The starting design was an 82-residue helical minibinder modelled against a pyridoxamine 5'-phosphate oxidase-like domain-containing protein from Fusobacterium. All structures and binding outcomes below were computed, not measured.

Target sequence: MEAKKEFLRMINECEEIALATSIHDFPNVRIVNYYYDEKNNVMYFATYTGREKISEFWKNNNISFTTIPVNRGKREHIRARGHVRESGKSILDLREEFSNKMADFAEIIDKYSKDLKVYEIKFSEVTVTLDSRYYEKVSL

Starting binder sequence: GLSEEEREEAIAFLDAFGAADPATQRQMAEGLLERLRSDPNVSTDALLTIAIMLLFFDDDFGIDDETYEILKQVKEEAEARQ

Folding the sequences together gives this model.
Amino acid sequence: MEAKKEFLRMINECEEIALATSIHDFPNVRIVNYYYDEKNNVMYFATYTGREKISEFWKNNNISFTTIPVNRGKREHIRARGHVRESGKSILDLREEFSNKMADFAEIIDKYSKDLKVYEIKFSEVTVTLDSRYYEKVSL
Amino acid sequence: GLSEEEREEAIAFLDAFGAADPATQRQMAEGLLERLRSDPNVSTDALLTIAIMLLFFDDDFGIDDETYEILKQVKEEAEARQ
Repeated sequence: MEAKKEFLRMINECEEIALATSIHDFPNVRIVNYYYDEKNNVMYFATYTGREKISEFWKNNNISFTTIPVNRGKREHIRARGHVRESGKSILDLREEFSNKMADFAEIIDKYSKDLKVYEIKFSEVTVTLDSRYYEKVSL
Repeated sequence: GLSEEEREEAIAFLDAFGAADPATQRQMAEGLLERLRSDPNVSTDALLTIAIMLLFFDDDFGIDDETYEILKQVKEEAEARQ
């Protein structure tokens, strides 16, 4: 079984990740909806920040994530470690991509685009787990 | 869509909601539902948009299961009026 093929299938099928961040070694975990750009190997997500202070991501850009499976029957997931940064793209630049993946997001973008910040996660290696007996590291 | 004043008010509500503890969040969500049902001057579009934002970013706002269900009710009833 080709682990890179399974990675691409799973990362495109899943809609959410559990994203782990930290400040001064104190961890936080949140669930975010994402879009994966296979061509550029970049994962995008948006958060509501409004007019509030800059998020914890600026203080420590080290992250890890695991995908949250959409289907019962298998306990498959992708895990990765990487870095997060604020994107040079706006949510309007990614409107089609996010809206195609998450239907409700179009209305949010149209009404609150100025209050959404887009982040990029870059990672070069993933662990693909299909079940208790199969896992493999994949370089990207 | 929302006027600029309505958008600013919605943002202020979202910020206060995110800063609130779980019990206050529940009361605020119940308040949205009450406003939708009883205030003829409320903007249904504004309340719908607030509910959608809170539901979509529920983890960022720290929303518990009971509050989530109240917000789903707000969304459903607001959609029914449109």

The binder rested on the target through its first and third helices. From helix 3, Ile52, Met53, Phe56 and Phe57 covered a largely hydrophobic patch that included target Tyr48, Phe105, Ile108, Tyr112 and Leu116. Helix 1 lay against the two tyrosines. Around this patch, binder Arg7, Asp45 and Asp60 formed salt bridges with target Asp115, Lys111 and Arg30, respectively. Each trial substituted binder residues in the baseline, the best design up to that point.

## Trial 1: Met53Asn

Binder Met53 packed against target Tyr48, Ile108 and Tyr112. Replacing it with asparagine was predicted to weaken binding, and the variant could not be placed with confidence. A short, polar amide probably could not fill the space between these side chains and would be costly to bury.

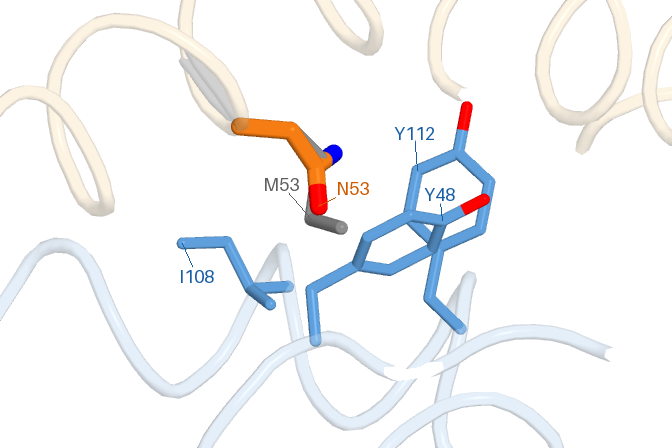
Met53Asn overlaid on the baseline pose near target Tyr48, Ile108 and Tyr112, with the old side chain gray, the new one orange and target residues blue. These views use one predicted model apiece and draw its polar contacts as dashes; the text goes by what most predictions agree on, which may be fewer bonds.

## Trial 2: Phe57Trp+Asp60Glu

Binder Phe57 contacted target Thr47, Tyr48, Phe105 and Leu116, while Asp60 paired with target Arg30. The double substitution left predicted binding about the same, and the baseline was retained. The pose changed, however: Trp57 lay against target Asn28 and Arg30, and Glu60 kept the salt bridge. The tie therefore did not show that tryptophan fitted the original phenylalanine site.

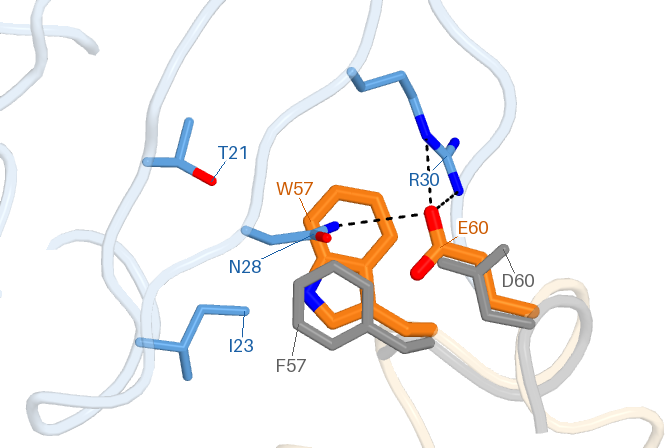
Phe57Trp+Asp60Glu near target Thr21, Ile23, Asn28 and Arg30, with the old binder overlaid on the new pose.

## Trial 3: Glu8Trp+Lys75His

Binder Glu8 only grazed target Arg51, as Lys75 did target Asp104. The variant came out behind in the prediction and had no reliable pose. Both substitutions removed a charge near an opposite one, but such marginal contacts offered little explanation.

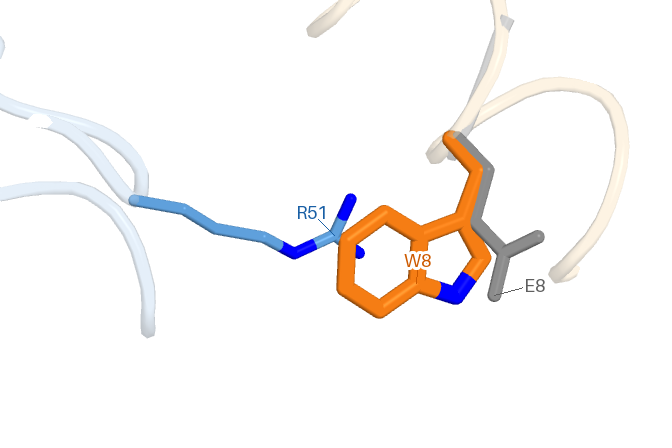
Glu8Trp overlaid on the baseline pose beside target Arg51.

## Trial 4: Phe56Ser+Phe61Leu

Binder Phe56 lay against target Asn33, Met102, Phe105 and Ile108, and Phe61 against target Tyr48. With both rings replaced, the modelled interface deteriorated and the placement became uncertain. Serine would leave much of the hydrophobic site empty, although its effect could not be separated from that of leucine.

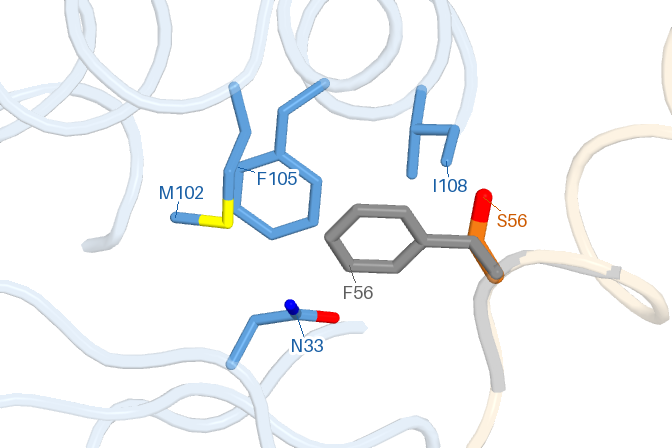
Phe56Ser overlaid on the baseline pose among target Asn33, Met102, Phe105 and Ile108.

## Trial 5: Arg7Leu+Glu8Trp

Binder Arg7 packed on target Tyr112 and bridged to Asp115, despite sitting near the like charge of target Arg51. Glu8 brushed that same arginine. The pair of substitutions was predicted to destabilize the complex, and no dependable pose emerged. Losing the salt bridge may have contributed, but Glu8Trp had also featured in trial 3.

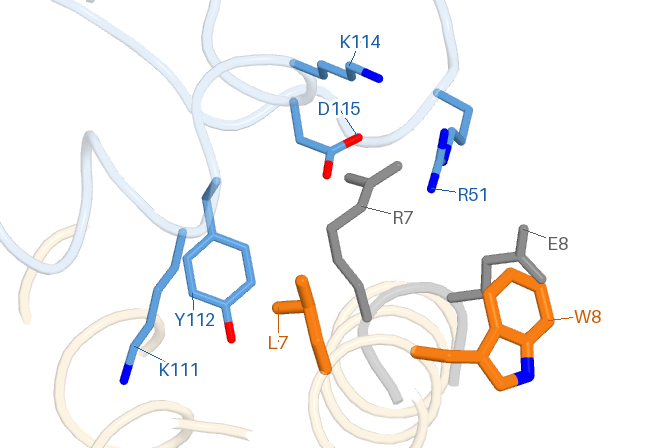
Arg7Leu+Glu8Trp with target Arg51, Lys111, Tyr112, Lys114 and Asp115.

## Trial 6: Asp15Glu+Thr49Ile

Binder Asp15 hydrogen-bonded to target Tyr48, close to the like-charged Glu52. Binder Thr49 hydrogen-bonded to target Lys111 and packed against it and Tyr112. This variant fell behind the baseline in the prediction, with its position unresolved. Isoleucine lacks a hydroxyl and glutamate extends the carboxylate outward, so either hydrogen bond could have been lost.

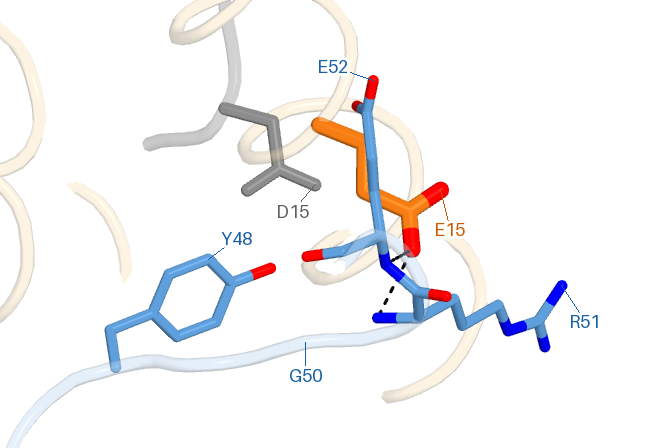
Asp15Glu near target Tyr48, Gly50, Arg51 and Glu52.

## Trial 7: Phe56Arg+Phe57Trp

These adjacent binder phenylalanines shared target Phe105, with Phe56 also reaching Ile108 and Phe57 reaching Tyr48 and Leu116. Changing both was predicted to weaken binding, and the model did not settle on a pose. A charge in the hydrophobic patch was a plausible liability, perhaps compounded by the larger ring next to it.

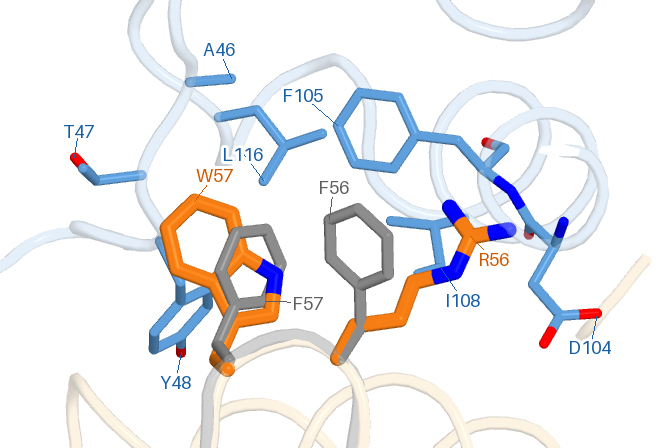
Phe56Arg+Phe57Trp overlaid on the baseline pose near target Thr47, Tyr48, Phe105, Ile108 and Leu116.

## Trial 8: Thr49Val+Phe61Leu

Binder Thr49 offered its hydroxyl to target Lys111, and Phe61 rested on target Tyr48. The modelled interface deteriorated, leaving no trustworthy placement. Valine nearly matches threonine in shape but cannot make its side-chain hydrogen bond, which suggested a role for the hydroxyl. Losing the ring at position 61 was an equally available explanation.

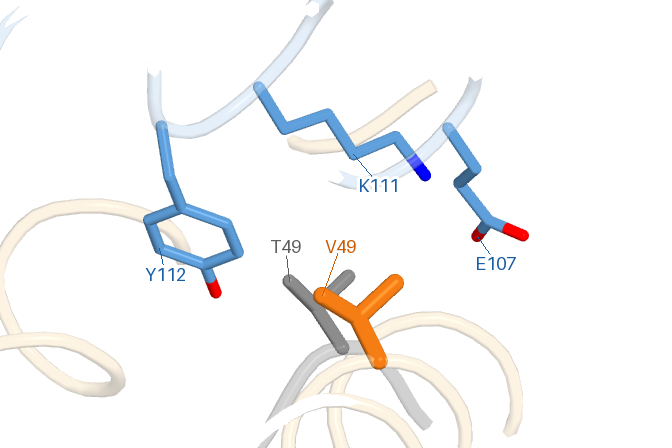
Thr49Val beside target Glu107, Lys111 and Tyr112.

## Trial 9: Ile50Asp+Met53Phe

Binder Ile50 made only glancing contact with target Tyr112, whereas Met53 sat among Tyr48, Ile108 and Tyr112. The variant came out behind in the prediction and could not be positioned reliably. A rigid ring may have fitted less well than flexible methionine, or aspartate may have disturbed the nonpolar surroundings of helix 3.

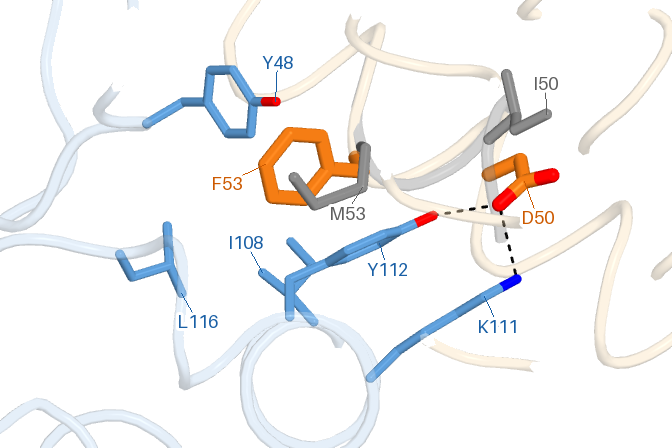
Ile50Asp+Met53Phe with target Tyr48, Ile108, Lys111, Tyr112 and Leu116.

## Trial 10: Gly18Ile+Glu79Lys

Neither binder Gly18, in helix 1, nor Glu79, in helix 4, had a persistent contact with the target. Together the substitutions were predicted to strengthen binding, and both entered the baseline.

Ile18 packed against target Tyr48 and Arg51, and Lys79 formed a salt bridge with target Asp104. Binder Ile11 also reached Tyr48, and binder Glu4 paired with target Lys114, although Arg7 now lay near that positive charge. Added packing and better charge complementarity probably widened the interface, but their shares were not resolved.

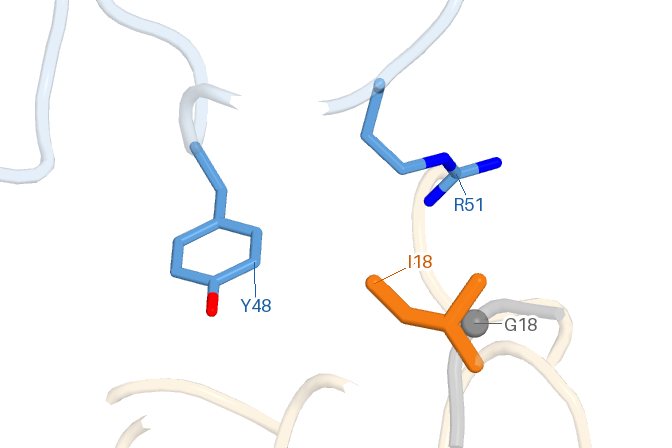
Gly18Ile against target Tyr48 and Arg51.

## Trial 11: Ile18Thr+Asp59Glu

Binder Ile18 contacted target Tyr48 and Arg51, while Asp59 touched target Ile31 and hydrogen-bonded to its backbone. The modelled interface deteriorated sharply, and no pose was well supported. Threonine would offer less nonpolar surface, and the longer glutamate might overshoot a backbone partner that has little freedom to move.

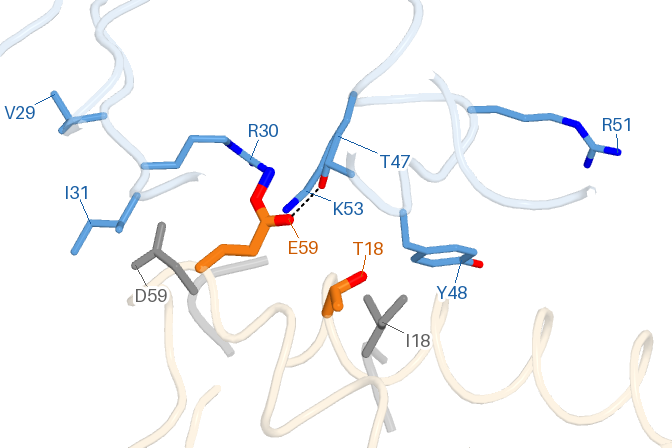
Ile18Thr+Asp59Glu with target Arg30, Ile31, Tyr48 and Arg51 among the surrounding residues.

## Trial 12: Leu48Gln+Asp60Arg

Binder Leu48 scarcely reached target Glu107, and in this baseline Asp60 formed a salt bridge with target Lys53. The variant came out far behind in the prediction, its placement uncertain. Reversing the charge beside a lysine could have turned attraction into repulsion, though glutamine might also have unsettled the binder's own packing.

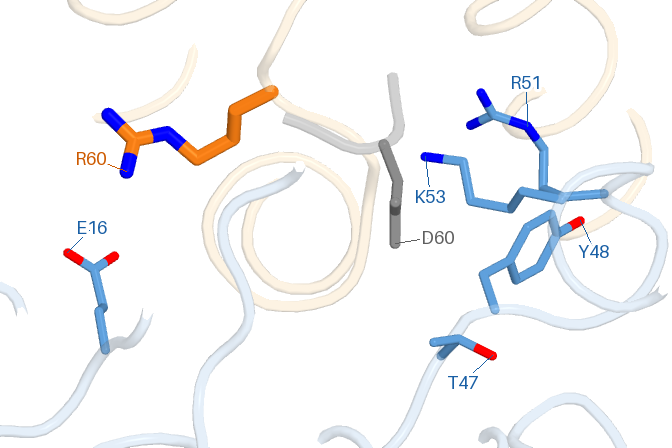
Asp60Arg overlaid on the baseline pose near target Glu16, Thr47, Tyr48, Arg51 and Lys53.

## Trial 13: Leu2Tyr+Ile52Leu

Binder Leu2, in the N-terminal loop, lay on target Lys111, and Ile52 contacted target Asp104, Glu107 and Ile108. The substitutions were predicted to stabilize the complex substantially and were carried forward.

Both new residues kept their predecessors' partners. Binder Phe56 gained a backbone hydrogen bond to target Asn33, while a salt bridge between binder Lys75 and target Asp104 disappeared. Leucine, which favors helices more than isoleucine does, may have seated helix 3 better, and tyrosine may have covered more of the lysine. The contacts alone did not explain so large a gain.

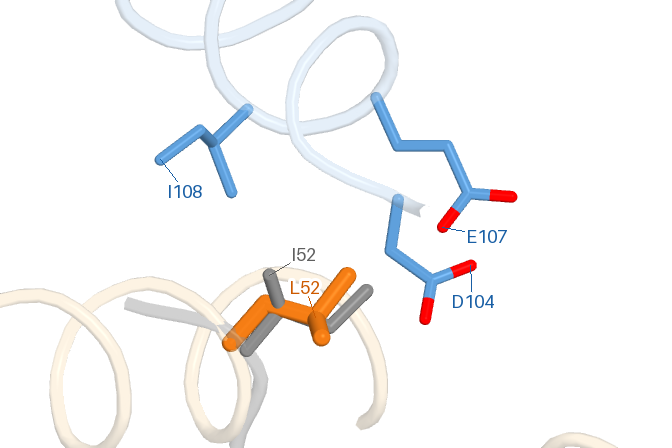
Ile52Leu against target Asp104, Glu107 and Ile108.

## Trial 14: Gly62Pro

Binder Gly62, in the loop after helix 3, had no lasting target contact. Proline there was predicted to weaken binding. It made no steady contact either, but binder Leu52 lost target Glu107, Phe61 lost target Tyr48, and Phe56 exchanged its hydrogen bond to target Asn33 for packing alone. Proline's restricted backbone probably shifted the neighboring interface residues.

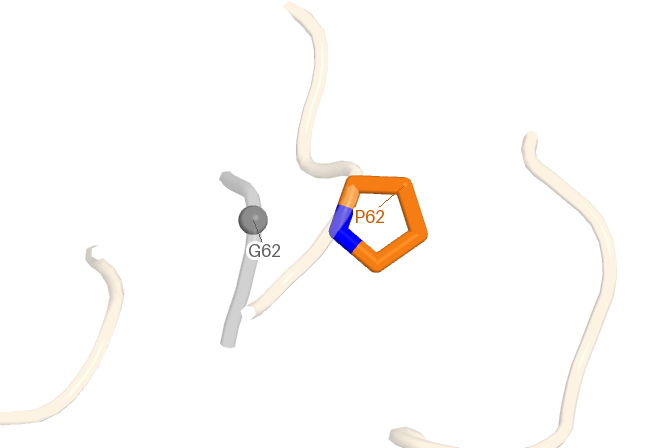
Gly62Pro, with no target residue near enough to be drawn.

## Trial 15: Asp15Arg+Met53Gln

Binder Asp15 hydrogen-bonded to target Tyr48, and Met53 now touched Leu116 as well as Tyr48, Ile108 and Tyr112. The prediction put this variant well behind, without a credible pose. Glutamine approaches methionine in length but would bury a polar group, echoing trial 1. Arginine would also remove the carboxylate that engaged Tyr48.

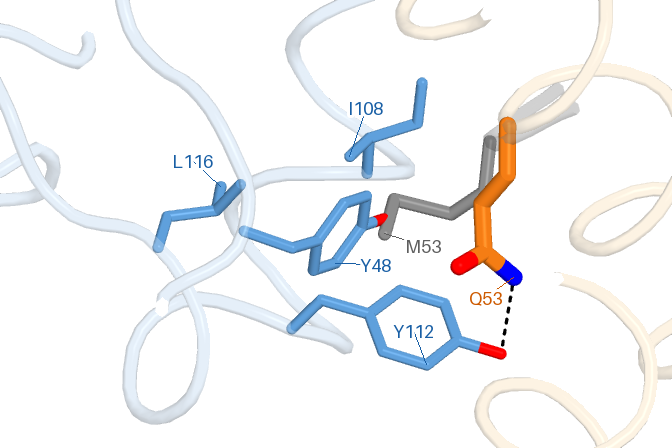
Met53Gln among target Tyr48, Ile108, Tyr112 and Leu116.

## Trial 16: Phe56Gln+Phe57Ile

Binder Phe56 packed on target Asp104, Phe105 and Ile108 and made the backbone hydrogen bond to Asn33. Binder Phe57 contacted target Thr47, Phe105, Ile108 and Leu116. Replacing both was predicted to destabilize the complex. The binder adopted a different pose, with Gln56 against target Asn28 and the target's own Phe57, and Ile57 without a steady partner. The two rings had apparently helped anchor the original placement.

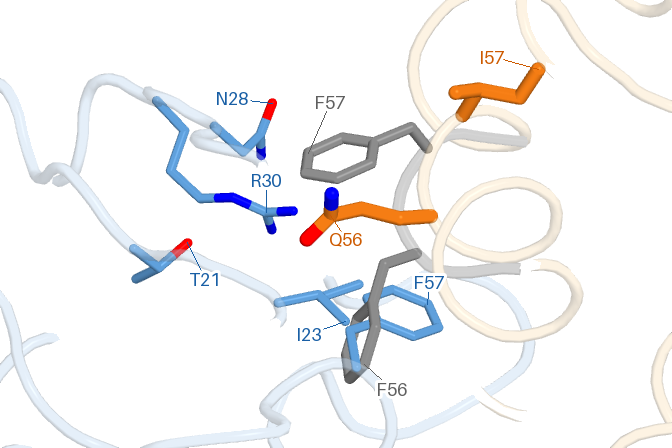
Phe56Gln+Phe57Ile near target Thr21, Ile23, Asn28, Arg30 and Phe57, with the old binder overlaid on the new pose.

## Trial 17: Thr49Ser

Binder Thr49 packed against target Lys111 and Tyr112, its hydrogen bond now going to the tyrosine. With serine, the modelled interface improved, and the variant became the baseline. Ser49 preserved all these interactions. Binder Tyr2 gained contact with target Tyr112, while Asp60 lost a salt bridge to target Arg30. Removing a methyl group may have made room around Tyr112 while keeping the hydroxyl that isoleucine and valine had lacked.

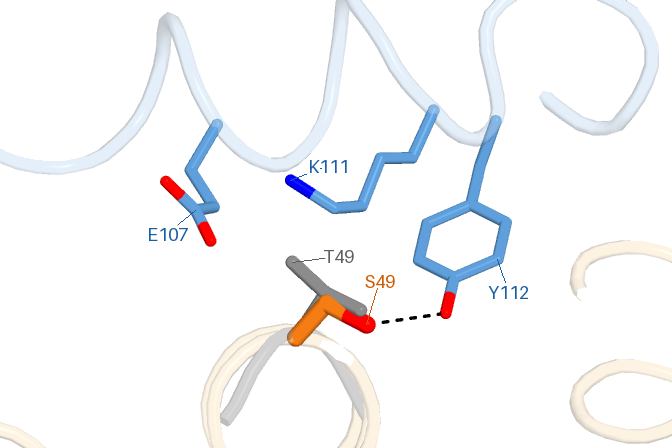
Thr49Ser beside target Glu107, Lys111 and Tyr112.

## Trial 18: Met53Val+Asp59Tyr

Binder Met53 contacted target Tyr48, Ile108 and Tyr112, and Asp59 lay against target Arg30 while hydrogen-bonding to the Ile31 backbone. The substitutions were predicted to weaken binding markedly and were not kept.

Val53 retained Ile108 and Tyr112 but no longer reached Tyr48, and Tyr59 touched Ile31 without the hydrogen bond. Binder Glu4 also lost its salt bridge to target Lys114. New contacts from binder Leu14, Phe57 and Asp60 to target Tyr112, Tyr48 and Arg30, respectively, evidently did not compensate.

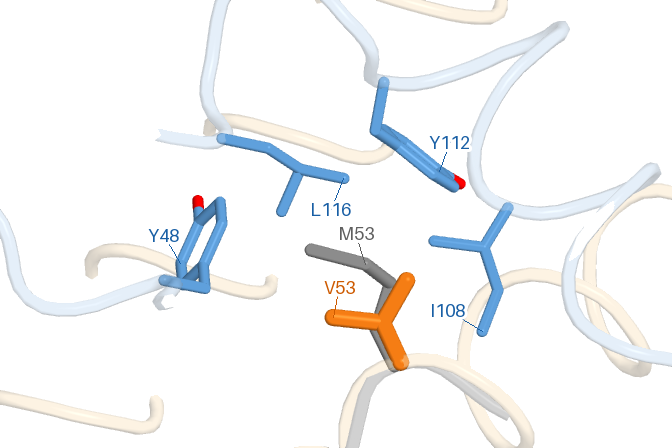
Met53Val among target Tyr48, Ile108, Tyr112 and Leu116.

## Final design

The best design came from trial 17 and carried Leu2Tyr+Gly18Ile+Thr49Ser+Ile52Leu+Glu79Lys. It came out far ahead of the starting design in the prediction, with a confidently modelled interface.

Final binder sequence: GYSEEEREEAIAFLDAFIAADPATQRQMAEGLLERLRSDPNVSTDALLSIALMLLFFDDDFGIDDETYEILKQVKEEAKARQ

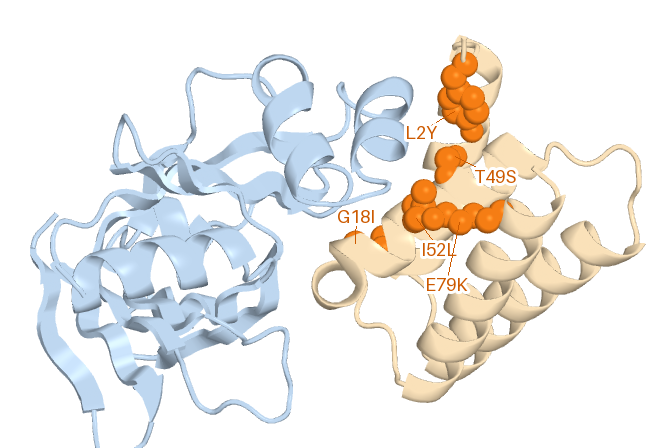
The final complex, with the target pale blue, the binder pale orange and side chains differing from the start shown as orange spheres.

The predictions favored a hydrophobic center on binder helix 3: Leu52, a long, flexible Met53, and phenylalanines at 56 and 57, together covering target Tyr48, Phe105, Ile108, Tyr112 and Leu116. A small hydroxyl-bearing residue at 49 suited the site beside target Lys111 and Tyr112, where binder Tyr2 also packed. Binder Ile11, Leu14 and Phe61 lay against target Tyr48, and Ile18 extended the packing to Arg51.

At the rim, the favored design kept short carboxylates at binder positions 15 and 59 for hydrogen bonds to target Tyr48 and the Ile31 backbone. Binder Glu4, Arg7, Asp45 and Lys79 complemented target Lys114, Asp115, Lys111 and Asp104, respectively.

The predictions disfavored polar residues at binder positions 53 and 56, nonpolar replacements at 49, arginine at 15 or 60, and proline at 62. Only Met53Asn, Gly62Pro and Thr49Ser were tested alone, so the other preferences remained inferences from paired substitutions and modelled contacts.